# Side-chain replacements in a nanobody against an HMA domain-containing protein

The target is an HMA domain-containing protein from the Parcubacteria group.

Target sequence: MFTPINIILDKKKENPNFRIFNIQKKCIECEKIIFQELGIDKVKVLNIKNNIITVSCQNKTILNEIQLRKKTILNKIKTNKGYNIKNIKTV

Starting nanobody, numbered sequentially along the chain: EVQLVESGGGLVQAGGSLRLSCAASGRTSNIVTMGWFRQAPGKERTFVARIRWDSGSTYYADSVKGRFTISRDNAKNTVYLQMNSLKPEDTAIYYCAAERKLPDGPLSRYWGQGTQVTVSS

Modelled complex:
């Protein structure tokens, strides 16, 4: 009895929704760590690509807070979640 | 190597005001921020307000914005928290924090022992 190969291959292929969900989960976790370190909830993590997180900041002063604490934030992300983030970019 | 001494806590009625002080001593030359956190019973310590030591730029948690004012006195290495329009939800132990940073080094955070603020209805 043959199961059509194309049905089986759908289950074996990368699911784009699963990858997007995992990226979104990582973004939320990084966002929480940044909030814990800054104490300010005005930072949104938009994406993680090539081990660089991209964040949205509401103003230049929040940007300066992130830059002051960048090494600490990256270390906490590694320690708490195991993500090896190289840098934080702001938009 | 940084010692922080808080004062000004106490019991106050809702709608009232308190002013907290925190004096820093020891190796203060590399302090880059000072600020306040608070911890209510059974909850995590949360951010209240922060001031940059060099610029005087301030940040506030949304829950206290417009009611609390952070300020500093450079000559005394002291930070203040003026708390107005106090609510029972503001009841917590308030901790002073100072952060030091050597060039290209990580931030080191130091804590005071805390001062109790109790707001009664």
């Amino acid at each position: 009895m043959f199961t059509p190969i194309n049905i089986i291959l759908d289950k074996k292929k990368e699911n784009p929704n699963f990858r997007i969900f995992n990226i979104q989960k990582k973004c939320i976790e990084c966002e929480k760590i940044i909030f814990q370190e800054l104490g300010i909830d005005k930072v949104k993590v938009l994406n993680i690509k090539n081990n660089i997180i991209t964040v949205s900041c509401q103003n230049k002063t929040i940007l300066n807070e992130i830059q002051l604490r960048k090494k600490t934030i990256l270390n906490k992300i590694k320690t708490n979640k195991g993500y090896n983030i190289k840098n934080i970019k702001t938009v | 190597e940084v010692q922080l001494v808080e004062s000004g806590g106490g019991l106050v009625q809702a709608g009232g005001s308190l002013r907290l002080s925190c004096a820093a001593s020891g190796r203060t030359s590399n302090i880059v921020t000072m600020g306040w956190f608070r911890q209510a019973p059974g909850k995590e310590r949360t951010f209240v307000a922060r001031i940059r030591w060099d610029s005087g730029s301030t940040y506030y948690a949304d829950s206290v914005k417009g009611r609390f004012t952070i300020s500093r006195d450079n000559a005394k290495n002291t930070v203040y928290l003026q708390m107005n329009s106090l609510k029972p939800e503001d009841t917590a132990i308030y901790y002073c924090a100072a952060e030091r940073k050597l060039p290209d080094g990580p931030l080191s955070r130091y804590w005071g022992q805390g001062t109790q603020v109790t707001v009664s209805s």

All structures and effects described here are computational predictions rather than measurements.

## Y59N/E99Q

Y59N/E99Q is predicted to weaken binding. In the parent sequence, Y59 in CDR2 rests against target I40, T61, I62 and E65, while E99 in CDR3 forms a salt bridge with target R69. The design has no reliable pose, and losing either the ring or the charge could be responsible.

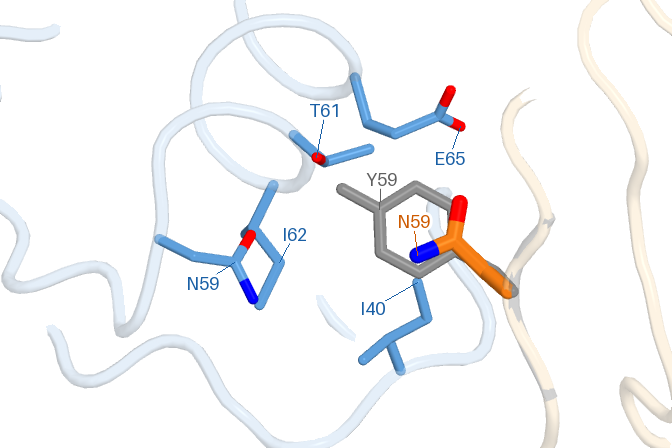
Y59N (old side chain gray, new orange) is overlaid on the parent pose near target I40, T61, I62 and E65 (blue). In every panel, a dashed line is a polar contact in that particular model; the discussion ignores those that don't recur across predictions.

## E99D/D104L

With E99D/D104L, predicted affinity decreases and the pose is uncertain. Aspartate keeps the charge at binder position 99 but may be too short to reach target R69. Leucine also removes a CDR3 charge at position 104, which has a backbone hydrogen bond with target K71 in the parent.

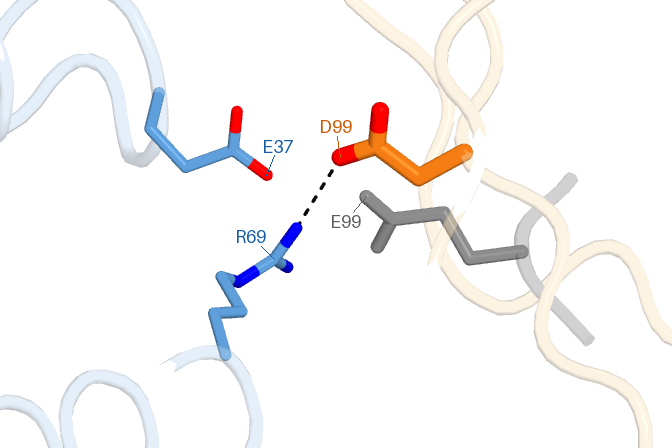
E99D is shown with target E37 and R69.

## R52N/R109I

R52N/R109I is expected to be a weaker binder. The parent's R52 in CDR2 pairs with target E65 and leans on L68, and its R109 in CDR3 pairs with target E37. Neutral replacements cannot form these salt bridges, which may explain why no dependable pose emerges.

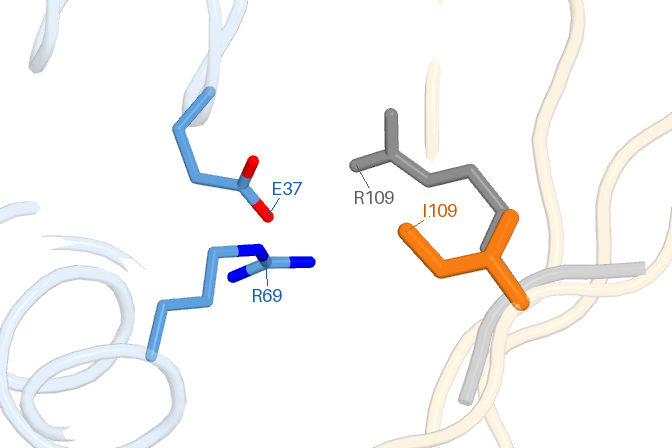
R109I is superimposed on the parent pose beside target E37 and R69.

## Y59R/E99L

For Y59R/E99L, the predicted effect is negative, with no settled pose. Arginine brings charge to the partly nonpolar patch around target I40 and I62, and leucine gives up the pairing with target R69. Their contributions cannot be separated.

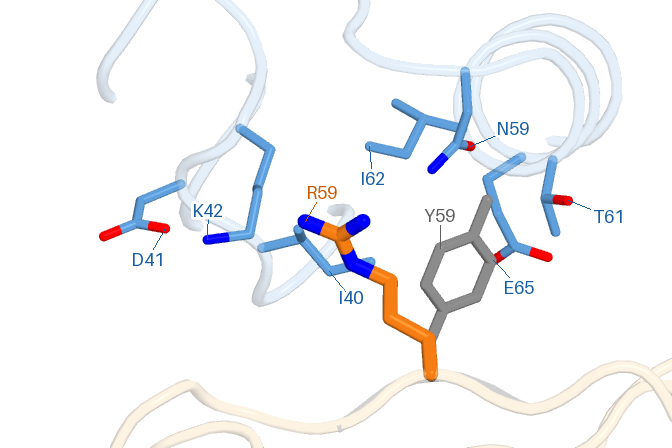
Y59R is overlaid on the parent pose among target I40, D41, K42, T61, I62 and E65.

## P106L

P106L in CDR3 increases predicted affinity greatly. Proline makes no persistent contact, whereas leucine lies against target K71 and N75, plausibly using the hydrocarbon stem of the lysine as a nonpolar surface.

Elsewhere, binder D62 moves away from the like-charged target D41, binder L107 leaves target L68, and binder R109 loses its salt bridge with target E37. Added packing and a resettled loop may outweigh the losses. This design becomes the parent sequence.

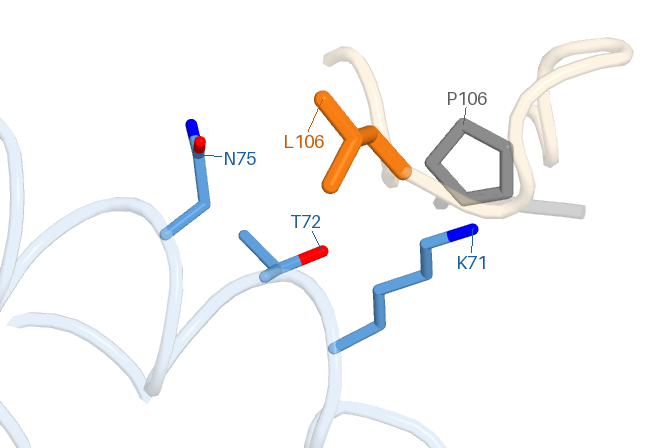
P106L is shown with target K71, T72 and N75.

## R52Y/K101E

R52Y/K101E lowers predicted affinity. Tyrosine keeps the arginine's contact with target L68 and adds a hydrogen bond to E65, while CDR3 position 101 makes no lasting contact with either charge. Binder R109 regains its salt bridge, but binder Y59 loses target I62. These mixed changes do not clearly explain the result.

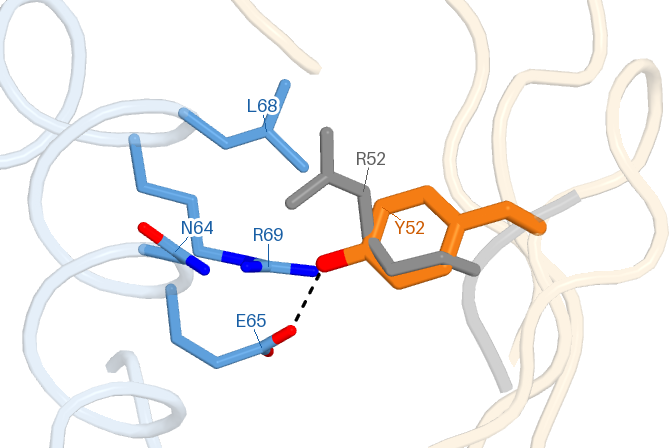
R52Y is shown with target N64, E65, L68 and R69.

## V32F/R109Y

V32F/R109Y is expected to be a much weaker binder, and its placement is unresolved. The parent's V32 in CDR1 has no stable contact, while its R109 donates a hydrogen bond to the backbone of target E37. Two aromatic rings may crowd the interface or disrupt that bond.

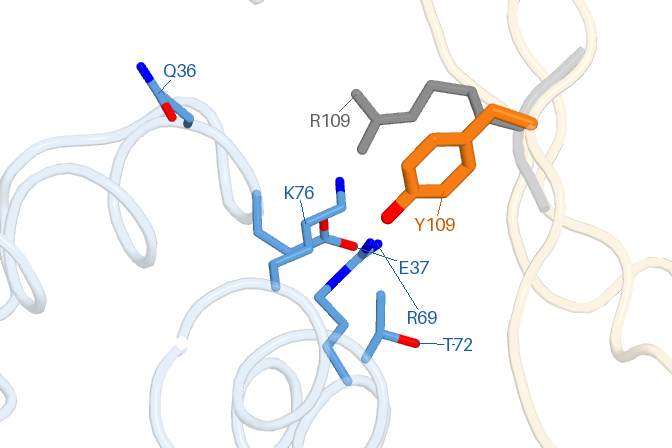
R109Y is laid over the parent pose near target Q36, E37, R69, T72 and K76.

## V32I/R109W

The predicted effect of V32I/R109W is strongly negative. Isoleucine only grazes target L68, and tryptophan merely brushes target E37, without arginine's backbone hydrogen bond. Binder T33 gains a hydrogen bond to target R69, but the packing of binder F47, R50 and R52 is disturbed. Added bulk appears to be a poor substitute for the polar contact.

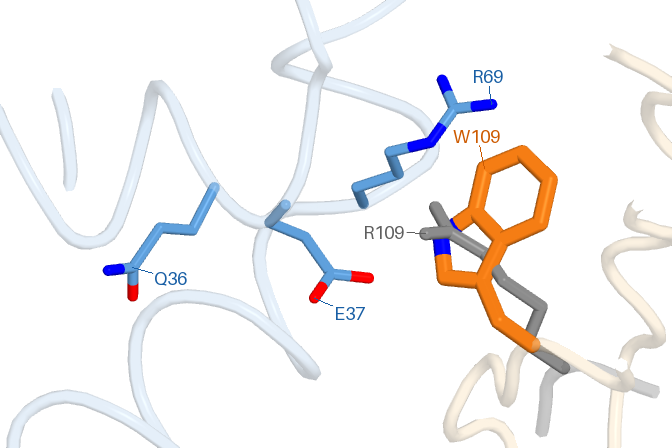
R109W is shown with target Q36, E37 and R69.

## Y59F/L102E

Y59F/L102E is predicted to strengthen binding. Phenylalanine retains tyrosine's contacts with target I40 and T61 and exchanges I62 for E65, suggesting that the hydroxyl is dispensable. CDR3 position 102 has no regular contact before or after, and binder E99 no longer sits near the like-charged target E37. Neither replacement can be credited alone, and both enter the parent sequence.

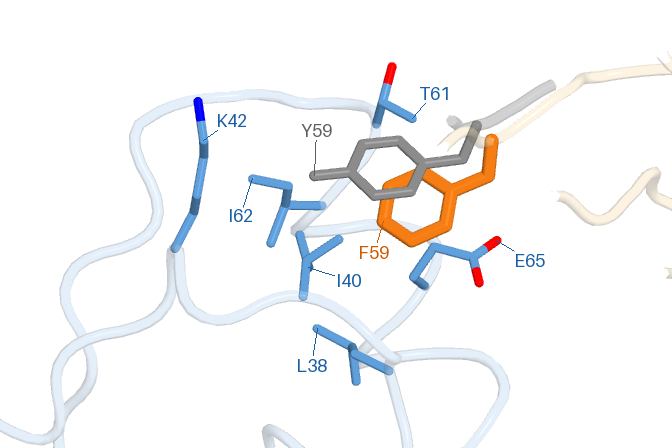
Y59F is shown with target L38, I40, K42, T61, I62 and E65.

## L106H/L107Q

With L106H/L107Q, predicted affinity decreases sharply and no trustworthy pose remains. The parent's L106 covers target K71 and N75, while its L107 lies on target R69 and has a backbone hydrogen bond with T72. Polar side chains probably suit this packing less well than the two CDR3 leucines.

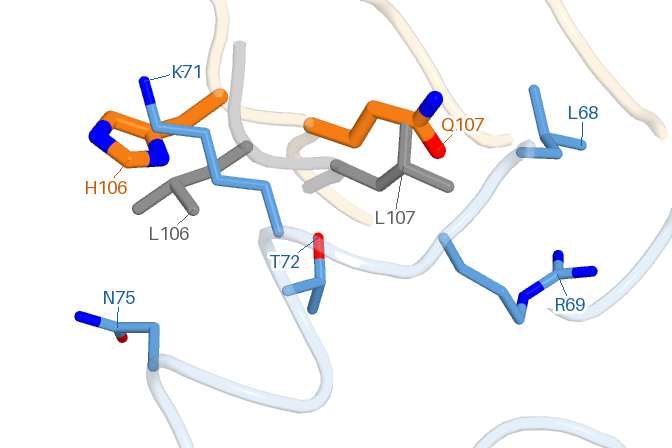
L106H and L107Q are overlaid on the parent pose near target L68, R69, K71, T72 and N75.

## E99Y/L107H

E99Y/L107H is predicted to weaken binding greatly, leaving the pose in doubt. Both original residues engage target R69, glutamate by charge and leucine by packing. Substituting rings for both may undo this complementary hold.

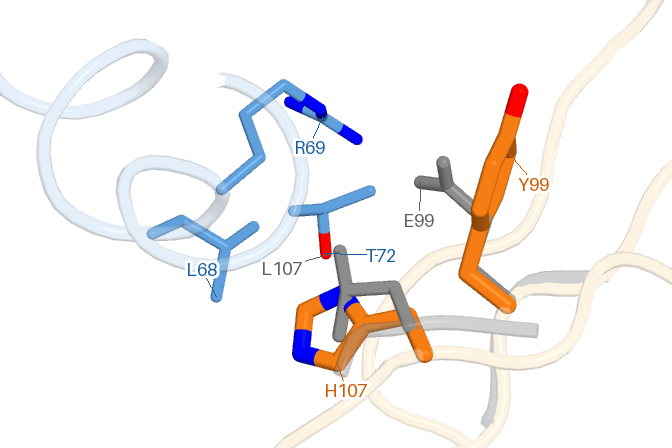
E99Y and L107H are superimposed on the parent pose beside target L68, R69 and T72.

## T33L

For T33L in CDR1, the predicted effect is negative. Threonine lightly touches target L68 and R69, whereas leucine packs against L68. Binder R50 also gains packing, but binder F59 loses target T61 and E65, and binder E99 again approaches target E37. The larger side chain seems to gain a local contact at the expense of others.

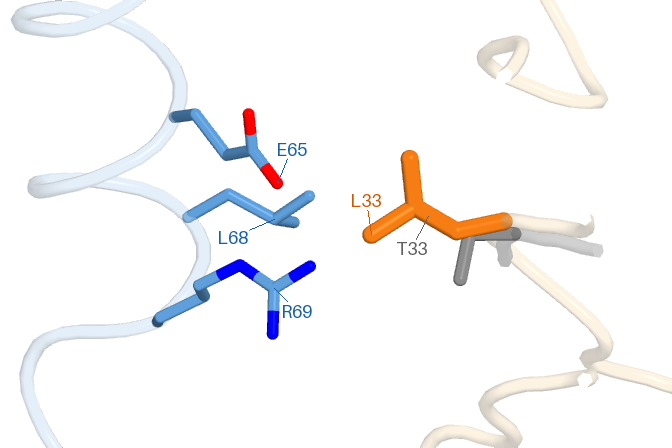
T33L is shown with target E65, L68 and R69.

## R50E/L107D

R50E/L107D is expected to be a far weaker binder, with no credible pose. The parent's R50 in CDR2 forms a salt bridge with target E65 and a hydrogen bond to the backbone of L38. Glutamate could repel E65, while aspartate removes leucine's nonpolar contact with target R69.

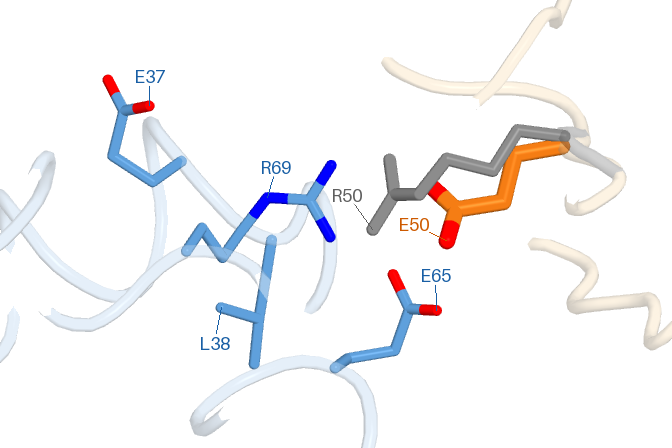
R50E is overlaid on the parent pose among target E37, L38, E65 and R69.

## L107Y

L107Y alone reduces predicted affinity substantially, and the pose becomes unreliable. Leucine fits against target R69, with a backbone hydrogen bond to T72. Together with the polar replacements, this suggests a need for a compact aliphatic side chain at binder position 107.

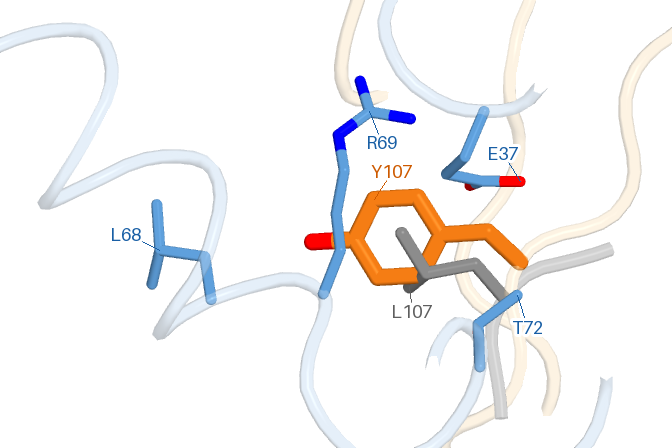
L107Y is shown with target E37, L68, R69 and T72.

## T33A/R52Y

T33A/R52Y increases predicted affinity. Alanine gives up threonine's faint contacts. Where arginine rests on target L68, tyrosine instead packs against E65 and hydrogen bonds to both E65 and R69.

The pose shifts, bringing framework residues E44, T46 and F47 onto target Q36. Binder F47 leaves target G39 and I40, and binder R50 loses its bond to target L38. Since R52Y fares worse alongside K101E in an earlier parent, its value may depend on context, perhaps on room left by alanine. Both replacements join the parent sequence.

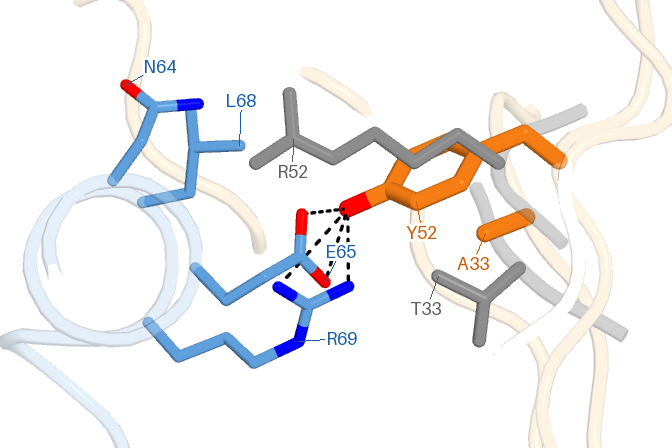
T33A and R52Y are shown with target N64, E65, L68 and R69.

## F59I/L106W

F59I/L106W has a large negative predicted effect and no well-defined pose. The parent's F59 now covers target T61, I62 and E65, and its L106 meets target L68 and K71. Both replacements are hydrophobic, so shape is a likely issue: isoleucine lacks the flat ring, and tryptophan is much bulkier than leucine.

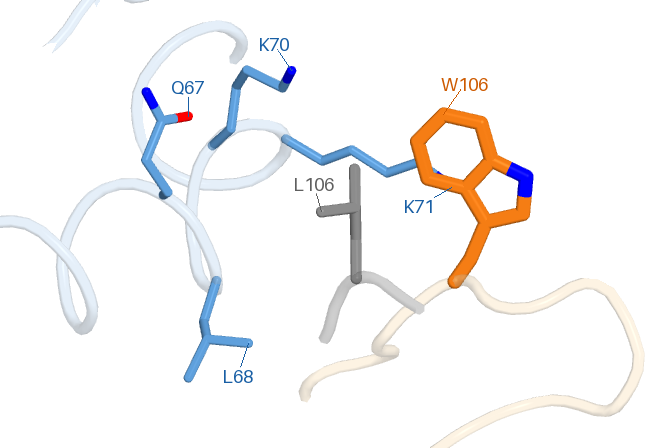
L106W is laid over the parent pose near target Q67, L68, K70 and K71.

## R50S/D104M

With R50S/D104M, predicted affinity falls steeply and the pose is indeterminate. In the parent, R50 pairs with target E65 and packs on R69, while D104 now pairs with target K71. Neither replacement can sustain a salt bridge, and either loss could matter.

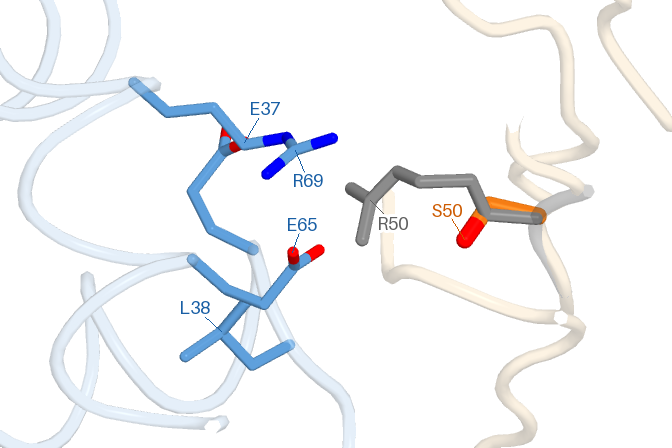
R50S is overlaid on the parent pose among target E37, L38, E65 and R69.

## E99Q/L106I

E99Q/L106I is expected to be a much weaker binder, again without a secure pose. Glutamine lacks the charge that pairs with target R69, and isoleucine's branch near the backbone may alter packing against target L68 and K71. Neither change is tested alone.

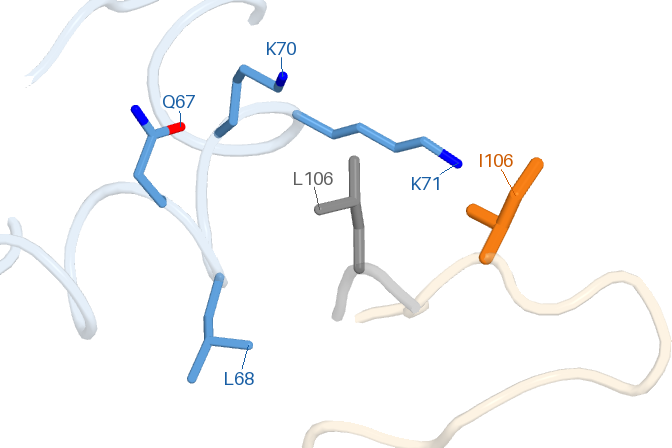
L106I is superimposed on the parent pose beside target Q67, L68, K70 and K71.

## What the target asks of a binder

The best design carries T33A/R52Y/Y59F/L102E/P106L. It has a confidently modelled interface and is expected to bind far more strongly than the starting nanobody.

Final sequence: EVQLVESGGGLVQAGGSLRLSCAASGRTSNIVAMGWFRQAPGKERTFVARIYWDSGSTFYADSVKGRFTISRDNAKNTVYLQMNSLKPEDTAIYYCAAERKEPDGLLSRYWGQGTQVTVSS

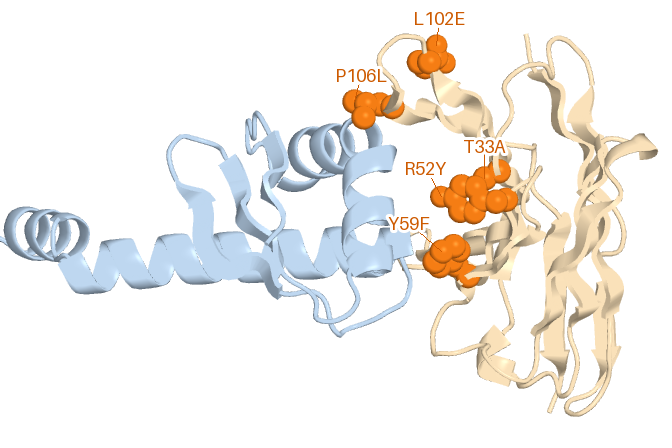
The final complex shows the target in pale blue, the binder in pale orange and the replaced side chains as orange spheres.

The predictions favor nonpolar packing and paired charges along the target's helical surface from T61 to K71. Binder L106 and L107 cover target L68, with L106 also reaching K71; these two positions have the clearest support from single replacements. An aromatic ring at binder position 59 suits target T61, I62 and E65. Binder Y52, accompanied by a small residue at 33, links target E65 and R69, while the framework around F47 and D62 meets target Q36 to I40.

Four salt bridges complete the modelled interface: binder R50 with target E65, E99 with R69, D104 with K71, and R109 with E37. Every design that alters one of these binder residues fares worse, although each also carries a second replacement. The predictions therefore favor keeping these charges and avoiding added bulk at binder position 33, loss of the ring at 59, and polar or aromatic substitutes for the leucines at 106 and 107.